Side-chain replacements in a minibinder against a bacterial pyrophosphokinase

The starting design is a 65-residue minibinder modelled against 2-amino-4-hydroxy-6-hydroxymethyldihydropteridine pyrophosphokinase, a bacterial enzyme of folate synthesis. All structures and outcomes described here come from computation, not experiment.

Target sequence: MKNRVFIGIGSNVGDRIKNCIDGIKAIARDRRACIRSASSFYLTSPVSEITQEDFVNCAISIDWDDTAFELLHLLNGIEAGMGRMRSIKDGPRIIDLDILLFGDAVIDEASLTVPHPELHRRKFAIVPCIEIEEGIVHPSYNKPLKEFLPHINDSQKIVLLKDRKEVPDFN

Starting binder sequence: MRKLTRKERAFDKFAIYLYREYGVLIIPDFAGNSIEEAQADFLKKLEEEAGQELADKFIEFLKSQ

Co-folded model of the target and the binder:
């Protein structure tokens, strides 16, 4: 049975928009995945206290025909492959691919936590998801995701960078 | 996004429990804080927003960690 999944995509190294697009395309090549929607691309401030470049972040929704653990395996492989393809050995990773939501599932394993434990406290994850599905619910809280926004520190900057109408069709 | 430590995950579970059982929404914040700082901030907010009975439940949770 296919699962409705939300995946967070981010990059803060190199051509950040192209990296995000390449990551989405890599997901789309797997026959178990069907891209249903993509959000706009956002320029976002890093959450870390360490000085670093701003991120480009977006999200996609997909239909996924396997387990969350198999999806994690796919995403880890894409992250490793893109890092090895774009940097020398020991270079920084250029793409982050995170499972944000996996249907209504709540998973709490050493290797995988779903919903993503940072989801409800990060604007860069919430905003793209509610852009795709405004009423989306956080299953652990049984609460609309958008209702977490008033509780998030104003220091998390998020600015529209590329409207979803300008994003390629990944199908 | 980074993975949370075991203690951070346990803390999040308490916050979820608090919301589901009592309708009190306070979100632990680990950005730029030690877990001890996040716990102290959470306790202060809990005392202010929900009162000492629930704050005492959080104190008991911390003793169990």
């Amino acid at each position: 049975m296919k699962n409705r999944v939300f995946i967070g995509i981010g990059s803060n190294v190199g051509d950040r928009i192209k990296n995000c697009i390449d990551g989405i395309k890599a997901i789309a090549r797997d026959r178990r995945a069907c891209i249903r929607s993509a959000s706009s691309f956002y320029l976002t401030s890093p959450v870390s206290e360490i000085t670093q470049e701003d991120f480009v972040n977006c999200a996609i929704s997909i239909d996924w025909d396997d387990t969350a653990f198999e999806l994690l395996h796919l995403l880890n492989g894409i992250e490793a492959g893109m890092g090895r393809m774009r940097s020398i050995k020991d270079g920084p990773r250029i793409i982050d691919l995170d499972i944000l939501l996996f249907g209504d599932a709540v998973i709490d394993e050493a290797s995988l936590t779903v919903p993503h434990p940072e989801l409800h406290r990060r604007k860069f994850a919430i905003v793209p998801c509610i852009e795709i599905e405004e009423g989306i619910v956080h299953p652990s809280y049984n609460k609309p995701l958008k209702e977490f926004l008033p509780h998030i520190n104003d220091s998390q900057k998020i600015v529209l960078l590329k409207d979803r109408k300008e994003v390629p069709d990944f199908n | 996004m980074r993975k949370l430590t075991r203690k951070e995950r346990a803390f999040d579970k308490f916050a979820i429990y608090l919301y589901r059982e009592y309708g009190v929404l306070i979100i632990p914040d680990f950005a730029g804080n030690s877990i001890e700082e996040a716990q102290a901030d959470f306790l202060k907010k809990l005392e202010e927003e929900a009162g000492q009975e629930l704050a005492d439940k959080f104190i008991e949770f911390l003793k169990s960690q």

The binder meets the target through its N-terminal loop, its first helix and the loop that follows. Met1 lies against the target's Asp98, His116, Glu118 and Phe124. The helix forms salt bridges with the target's Asp108 and Arg121, then runs past Ser140, Tyr141 and Lys143. The following loop reaches the target's His120, Arg121, Phe148 and His151. Each variant is built on the best design so far, and its replacements are carried forward only if predicted binding improves.

(1) I16S alters the binder's first helix, where Ile16 rests against the target's Ser140 and Tyr141. Predicted binding falls sharply, and the variant has no reliable pose. Serine is probably too small to cover the tyrosine ring and its neighbouring loop.

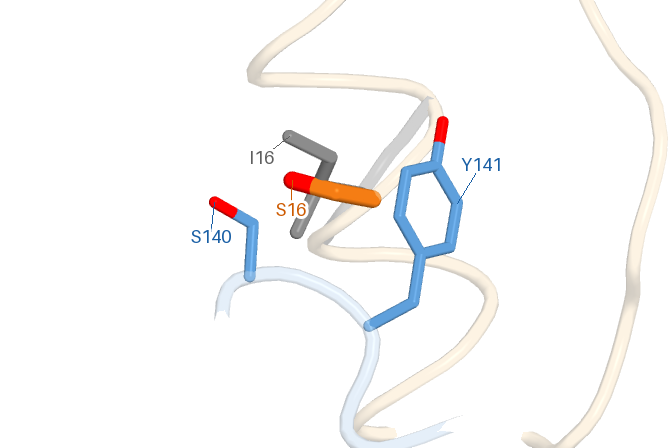
I16S beside the target's Ser140 and Tyr141, with the old side chain gray, the new one orange and target residues blue. Throughout, dashed lines are the polar contacts of just the one model drawn; the text counts only contacts that most of the models share.

(2) I27R+F30W changes two binder loop residues: Ile27, which contacts the target's His120, Phe148 and His151, and Phe30, which leans on Arg121. The model suggests much looser binding and cannot place the binder with confidence. A positive charge near the target's Arg121 may be unfavourable, but the larger ring at position 30 could also be responsible.

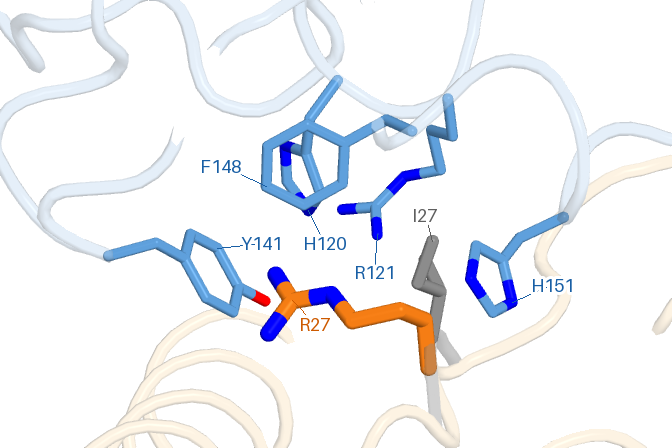
I27R, laid onto the earlier design's pose, near the target's His120, Arg121, Phe148 and His151.

(3) D12Q+K13R acts on the binder's helix, where Asp12 forms a salt bridge with the target's Arg121 and Lys13 another with Asp108. The variant looks like a far weaker binder in the prediction, and no dependable pose emerges. Glutamine gives up a charge that arginine keeps, making Asp12 the likelier loss, although the replacements are not separated.

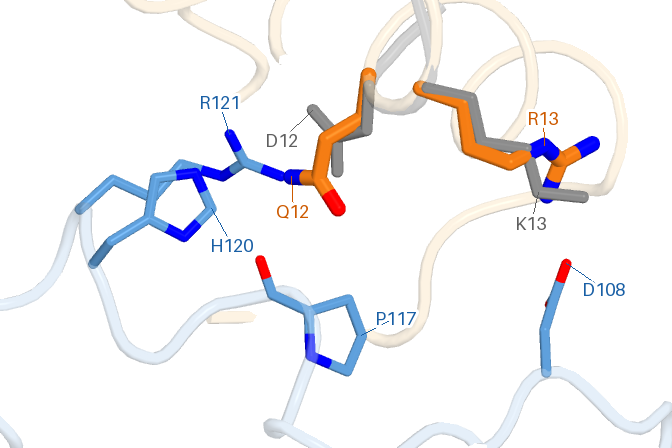
D12Q+K13R, laid onto the earlier design's pose, near the target's Asp108 and Arg121.

(4) I16Y puts an aromatic ring where the binder's isoleucine meets the target's Ser140 and Tyr141. In silico, binding is about even. Tyr16 keeps both contacts and hydrogen-bonds to the Ser140 backbone, while the binder's Arg20 loses its bond there and Ile27 leaves Phe148. Taken with the serine result, this suggests that position 16 needs bulk more than one exact shape.

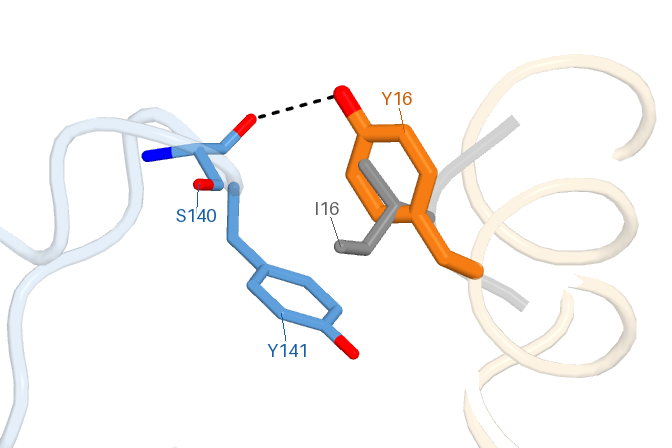
I16Y beside the target's Ser140 and Tyr141.

(5) R9K+L25R replaces the binder's helical Arg9, paired with the target's Asp108, and loop residue Leu25, which touches Tyr141, Lys143 and His151. Predicted binding goes down. Lys9 preserves the salt bridge and adds a hydrogen bond to the target's Thr113. Arg25 loses the leucine's packing and brings a positive charge close to Lys143, which seems the more probable cause.

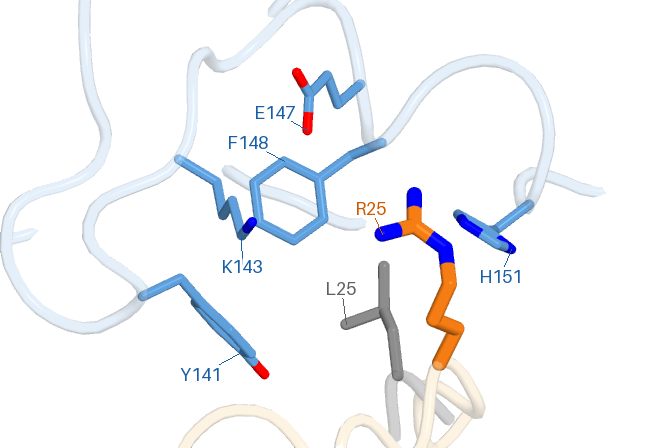
L25R near the target's Tyr141, Lys143 and His151.

(6) K3T shortens a residue of the binder's N-terminal loop that only grazes the target's Ser111. The modelled complex suggests essentially unchanged binding. Thr3 makes no lasting contact, and the lysine apparently had little to contribute.

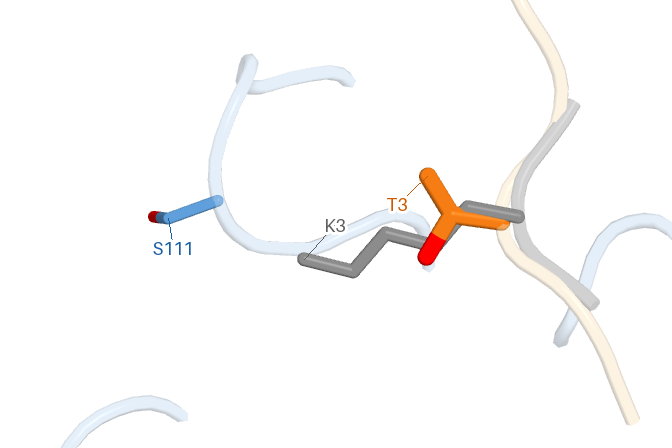
K3T near the target's Ser111.

(7) L4N+I27E makes two binder loop residues polar: Leu4, against the target's Pro117, and Ile27, against His120, Phe148 and His151. This looks like a poorer binder in the model. Asn4 still touches Pro117, while Glu27 hydrogen-bonds to His120 and Tyr141 and pairs with Arg121. However, the isoleucine's packing is gone, the binder's Leu25 leaves Tyr141, and Pro28 loses its backbone bond to Arg121. The new polar contacts may not repay these losses.

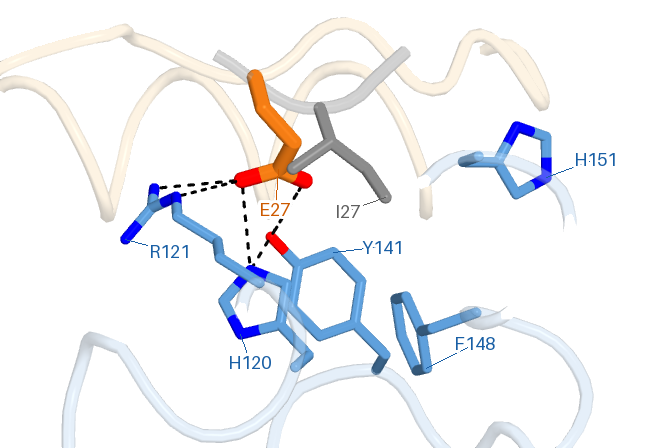
I27E among the target's His120, Arg121, Tyr141, Phe148 and His151.

(8) Y19N places a small amide on the binder's helix, where tyrosine lies against the target's Tyr141 and Lys143. Computed binding improves, and this variant becomes the best design so far. Asn19 touches the same residues, so the contacts do not explain the gain.

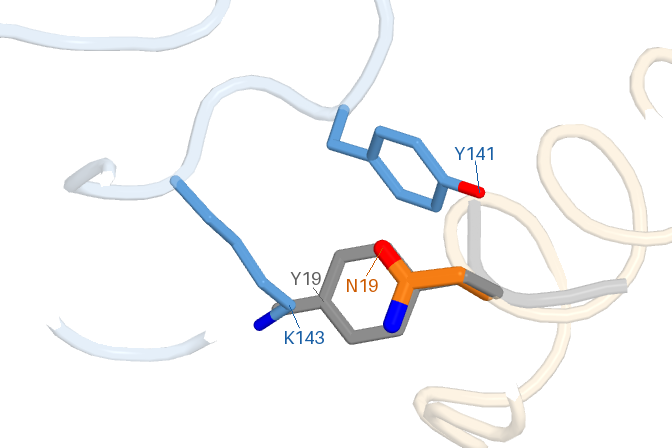
Y19N beside the target's Tyr141 and Lys143.

(9) I26V+F30Y trims the binder's Ile26, which has no persistent target contact, and adds a hydroxyl to Phe30, next to the target's Arg121. Predicted binding declines. Val26 remains out of contact and Tyr30 still rests on Arg121, leaving no evident cause.

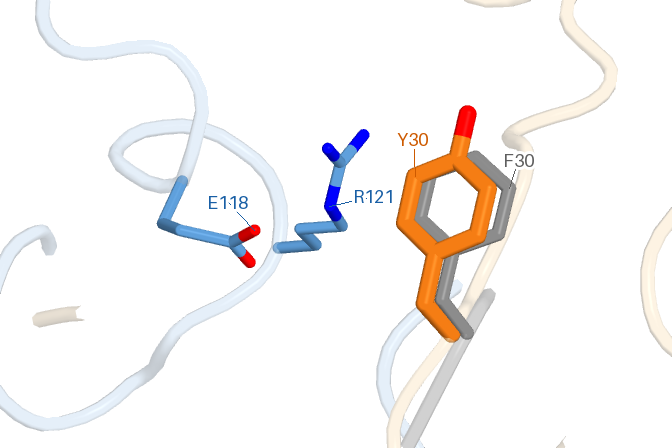
F30Y near the target's Glu118 and Arg121.

(10) L25I moves the branch point of the binder's Leu25, which now touches the target's Tyr141, Lys143, Phe148 and His151. The model indicates a large loss of binding. Ile25 retains only Lys143 and His151. Branching next to the backbone plausibly keeps it from reaching Tyr141 and Phe148, despite its identical size.

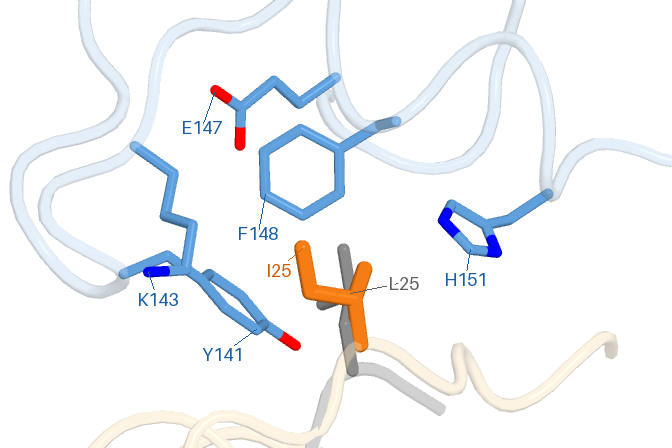
L25I among the target's Tyr141, Lys143, Phe148 and His151.

(11) N19L makes the binder residue facing the target's Tyr141 and Lys143 purely nonpolar. The variant is predicted to be a much weaker binder. Leu19 keeps both contacts, but the binder's Ile16 loses Ser140 and Leu25 loses Phe148. Leucine may unsettle its neighbours, and it lacks the polar group that both asparagine and tyrosine can offer near the lysine.

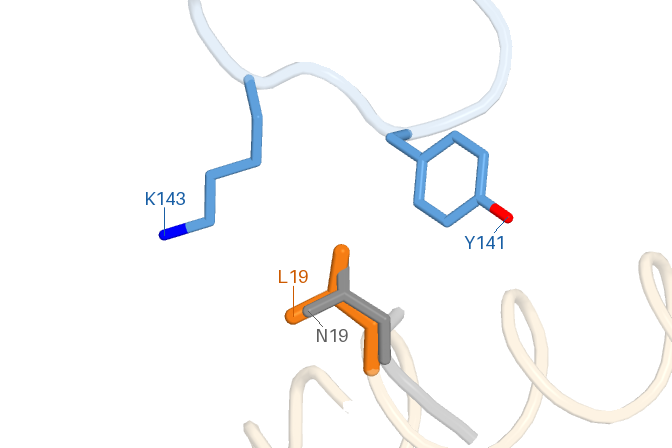
N19L beside the target's Tyr141 and Lys143.

(12) N19Q+I27L lengthens the binder's amide beside the target's Tyr141 and Lys143 and reshapes the side chain against His120, Phe148 and His151. In silico, this is a step down. Gln19 holds the same contacts, whereas Leu27 trades His120 for Arg121 and the binder's Pro28 loses its backbone bond to Arg121. A shifted loop is a possible explanation, though either replacement could contribute.

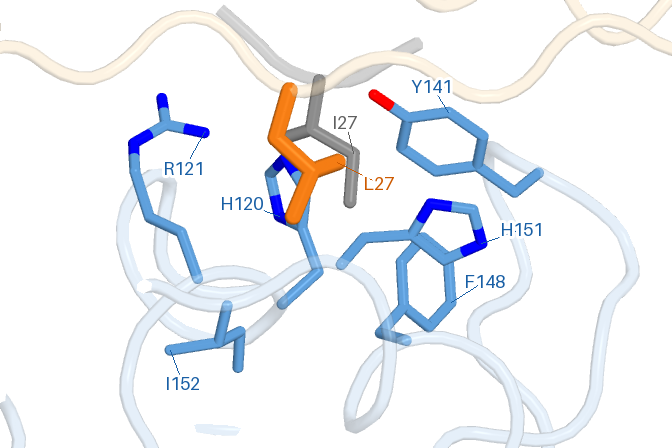
I27L near the target's His120, Arg121, Phe148 and His151.

(13) K13H+I27M replaces the binder's Lys13, paired with the target's Asp108, and Ile27, set against His120, Phe148 and His151. Predicted binding drops. Met27 keeps those contacts and adds Arg121, while His13 makes only a hydrogen bond to Asp108. The lost salt bridge is a plausible but unisolated cause.

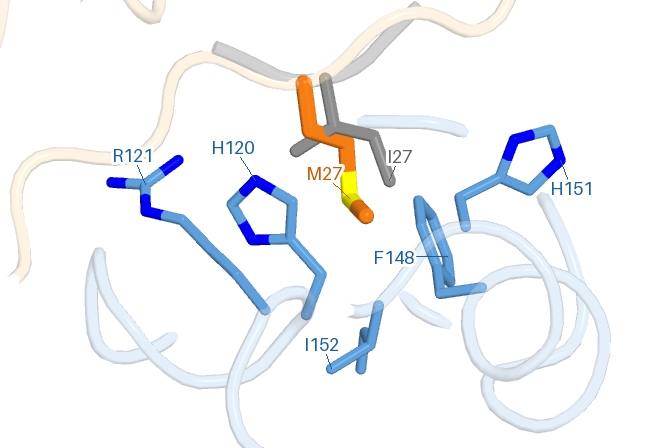
I27M among the target's His120, Arg121, Phe148 and His151.

(14) L25Y introduces a ring where the binder's leucine meets the target's Tyr141, Lys143, Phe148 and His151. The modelled complex suggests looser binding. Tyr25 keeps Phe148 and His151 and hydrogen-bonds to Glu147, but abandons Tyr141 and Lys143. The binder's Ile27 loses His151, and Asn19 exchanges packing against Lys143 for a hydrogen bond. The rigid ring appears to fit this shared surface poorly.

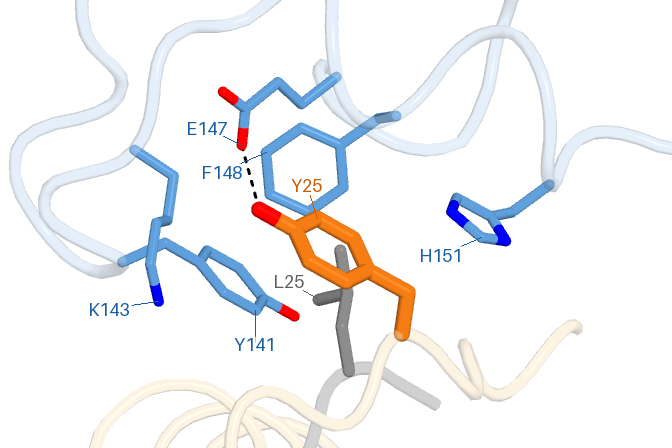
L25Y near the target's Tyr141, Lys143, Glu147, Phe148 and His151.

(15) R20K+L25M changes the binder's Arg20, hydrogen-bonded to the target's Ser140 backbone, and Leu25, against Tyr141, Lys143, Phe148 and His151. The variant looks neither stronger nor weaker in the prediction. Lys20 preserves the bond. Met25 keeps Phe148 and His151 and adds a backbone hydrogen bond to the latter, while the binder's Ile27 gains Tyr141 in place of His151. A flexible, nonpolar chain seems to let the contacts redistribute.

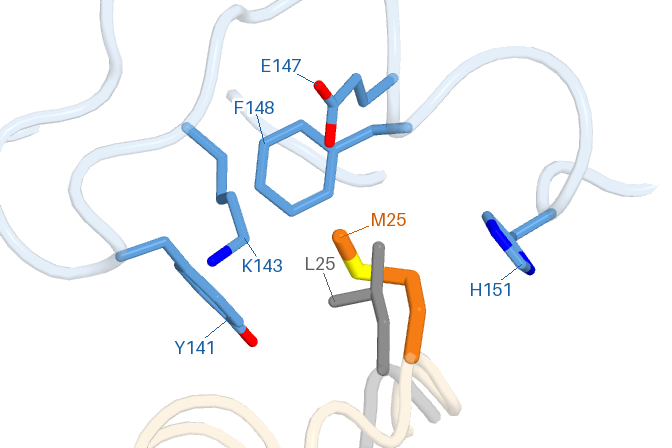
L25M near the target's Tyr141, Lys143, Phe148 and His151.

(16) F30Y+A31D alters the binder loop where Phe30 rests on the target's Arg121 and Ala31 brushes Val47 and Arg122. Computed binding improves, and both replacements are carried forward. Tyr30 stays on Arg121, and Asp31 forms a salt bridge with Arg122 despite the like charge of nearby Glu118. The binder's Met1 also gains contact with Leu100, and Lys13 packs against Asp108. The new bridge is an appealing explanation, but A31D is not tested alone.

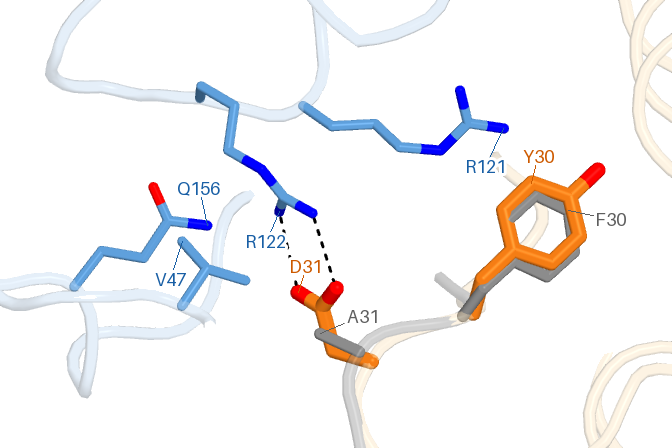
F30Y+A31D near the target's Val47, Arg121 and Arg122.

(17) P28D+D31A moves the acid along the binder loop, replacing Pro28, whose backbone bonds to the target's Arg121, and Asp31, paired with Arg122. Predicted binding falls steeply. Asp28 pairs with Arg121 and Ala31 touches Val47, but the backbone bond and the Arg122 bridge disappear. The binder's Met1 also shifts from Asp98 and Leu100 to Leu112 and Thr113. Losing proline's rigidity, the bridge or both may disturb the whole pose.

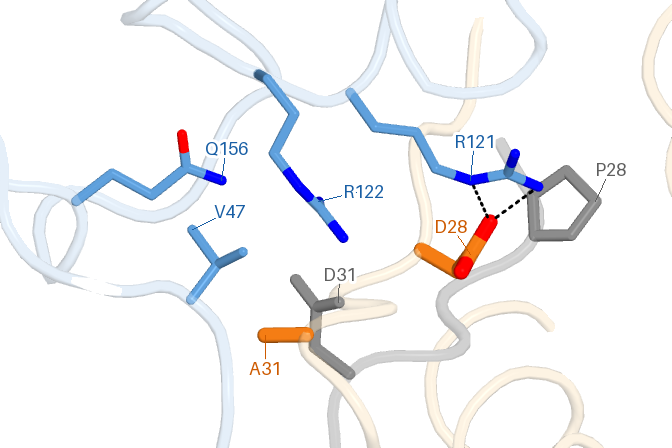
P28D+D31A near the target's Val47, Arg121 and Arg122.

(18) N19Y+F61W restores tyrosine where the binder's Asn19 now touches only the target's Tyr141, and enlarges Phe61, a third-helix residue with no regular target contact. The model suggests tighter binding, making this the best design so far. Tyr19 contacts Tyr141 and Lys143 and hydrogen-bonds to the lysine, which the binder's Leu25 also regains. Trp61 stays off the interface. Since asparagine was favoured earlier, tyrosine's value may depend on its surroundings, or tryptophan may help indirectly.

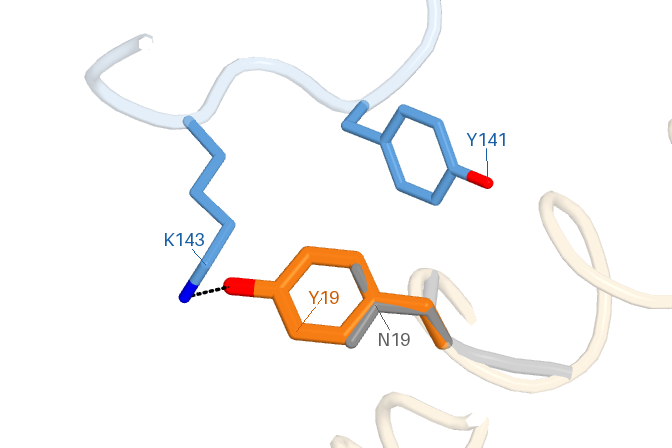
N19Y beside the target's Tyr141 and Lys143.

(19) K3V+Y30R replaces the binder's Lys3, in glancing contact with the target's Ala110 and Ser111, and Tyr30, which lies on Arg121. The variant looks like a weaker binder in the model. Val3 only skims Ala110. Arg30 pairs with Glu118 but sits close to the like-charged Arg121, and the binder's Met1 loses Phe124. Repulsion and lost ring packing at position 30 are the likelier causes.

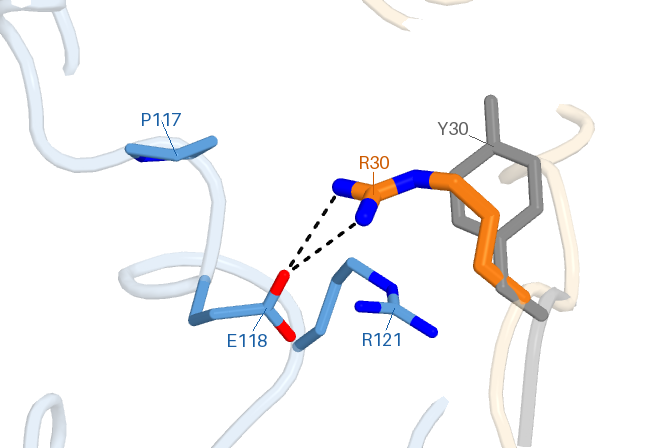
Y30R near the target's Pro117, Glu118 and Arg121.

The best design overall is variant 18, which is predicted to bind far better than the start and has a confidently modelled interface. With position 19 back at tyrosine, it differs from the start by F30Y+A31D+F61W.

Final binder sequence: MRKLTRKERAFDKFAIYLYREYGVLIIPDYDGNSIEEAQADFLKKLEEEAGQELADKFIEWLKSQ

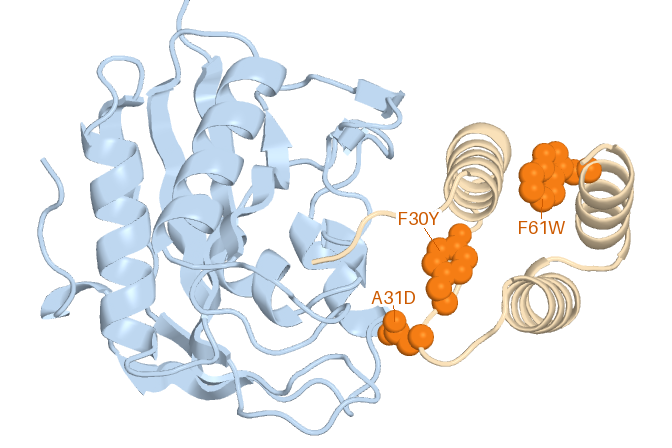
The final complex, with the target pale blue, the binder pale orange and side chains that differ from the start shown as orange spheres.

The predictions favour a binder that covers the target's aromatic patch of His120, Tyr141, Phe148 and His151 with well-fitted side chains. Binder position 16 needs bulk, with isoleucine and tyrosine comparable. Position 25 suits leucine and appears to tolerate methionine. Isoleucine remains preferred at 27, although every alternative came with a second replacement. Position 19, beside the target's Lys143, does best with asparagine or tyrosine, depending on context.

Around this patch, the predictions favour complementary charges: Arg9 and Lys13 toward the target's Asp108, Asp12 toward Arg121, and Asp31 toward Arg122. The best design also retains Pro28 and an aromatic ring at 30 against Arg121, along with Met1 against Asp98 and Phe124, though Met1 is never varied. Position 3 appears to matter little. The choices to avoid are serine at 16, leucine at 19, isoleucine or tyrosine at 25 and, less certainly, positive charges close to the target's Arg121 or Lys143. In these models, an added hydrogen bond or salt bridge often fails to compensate for disturbed packing.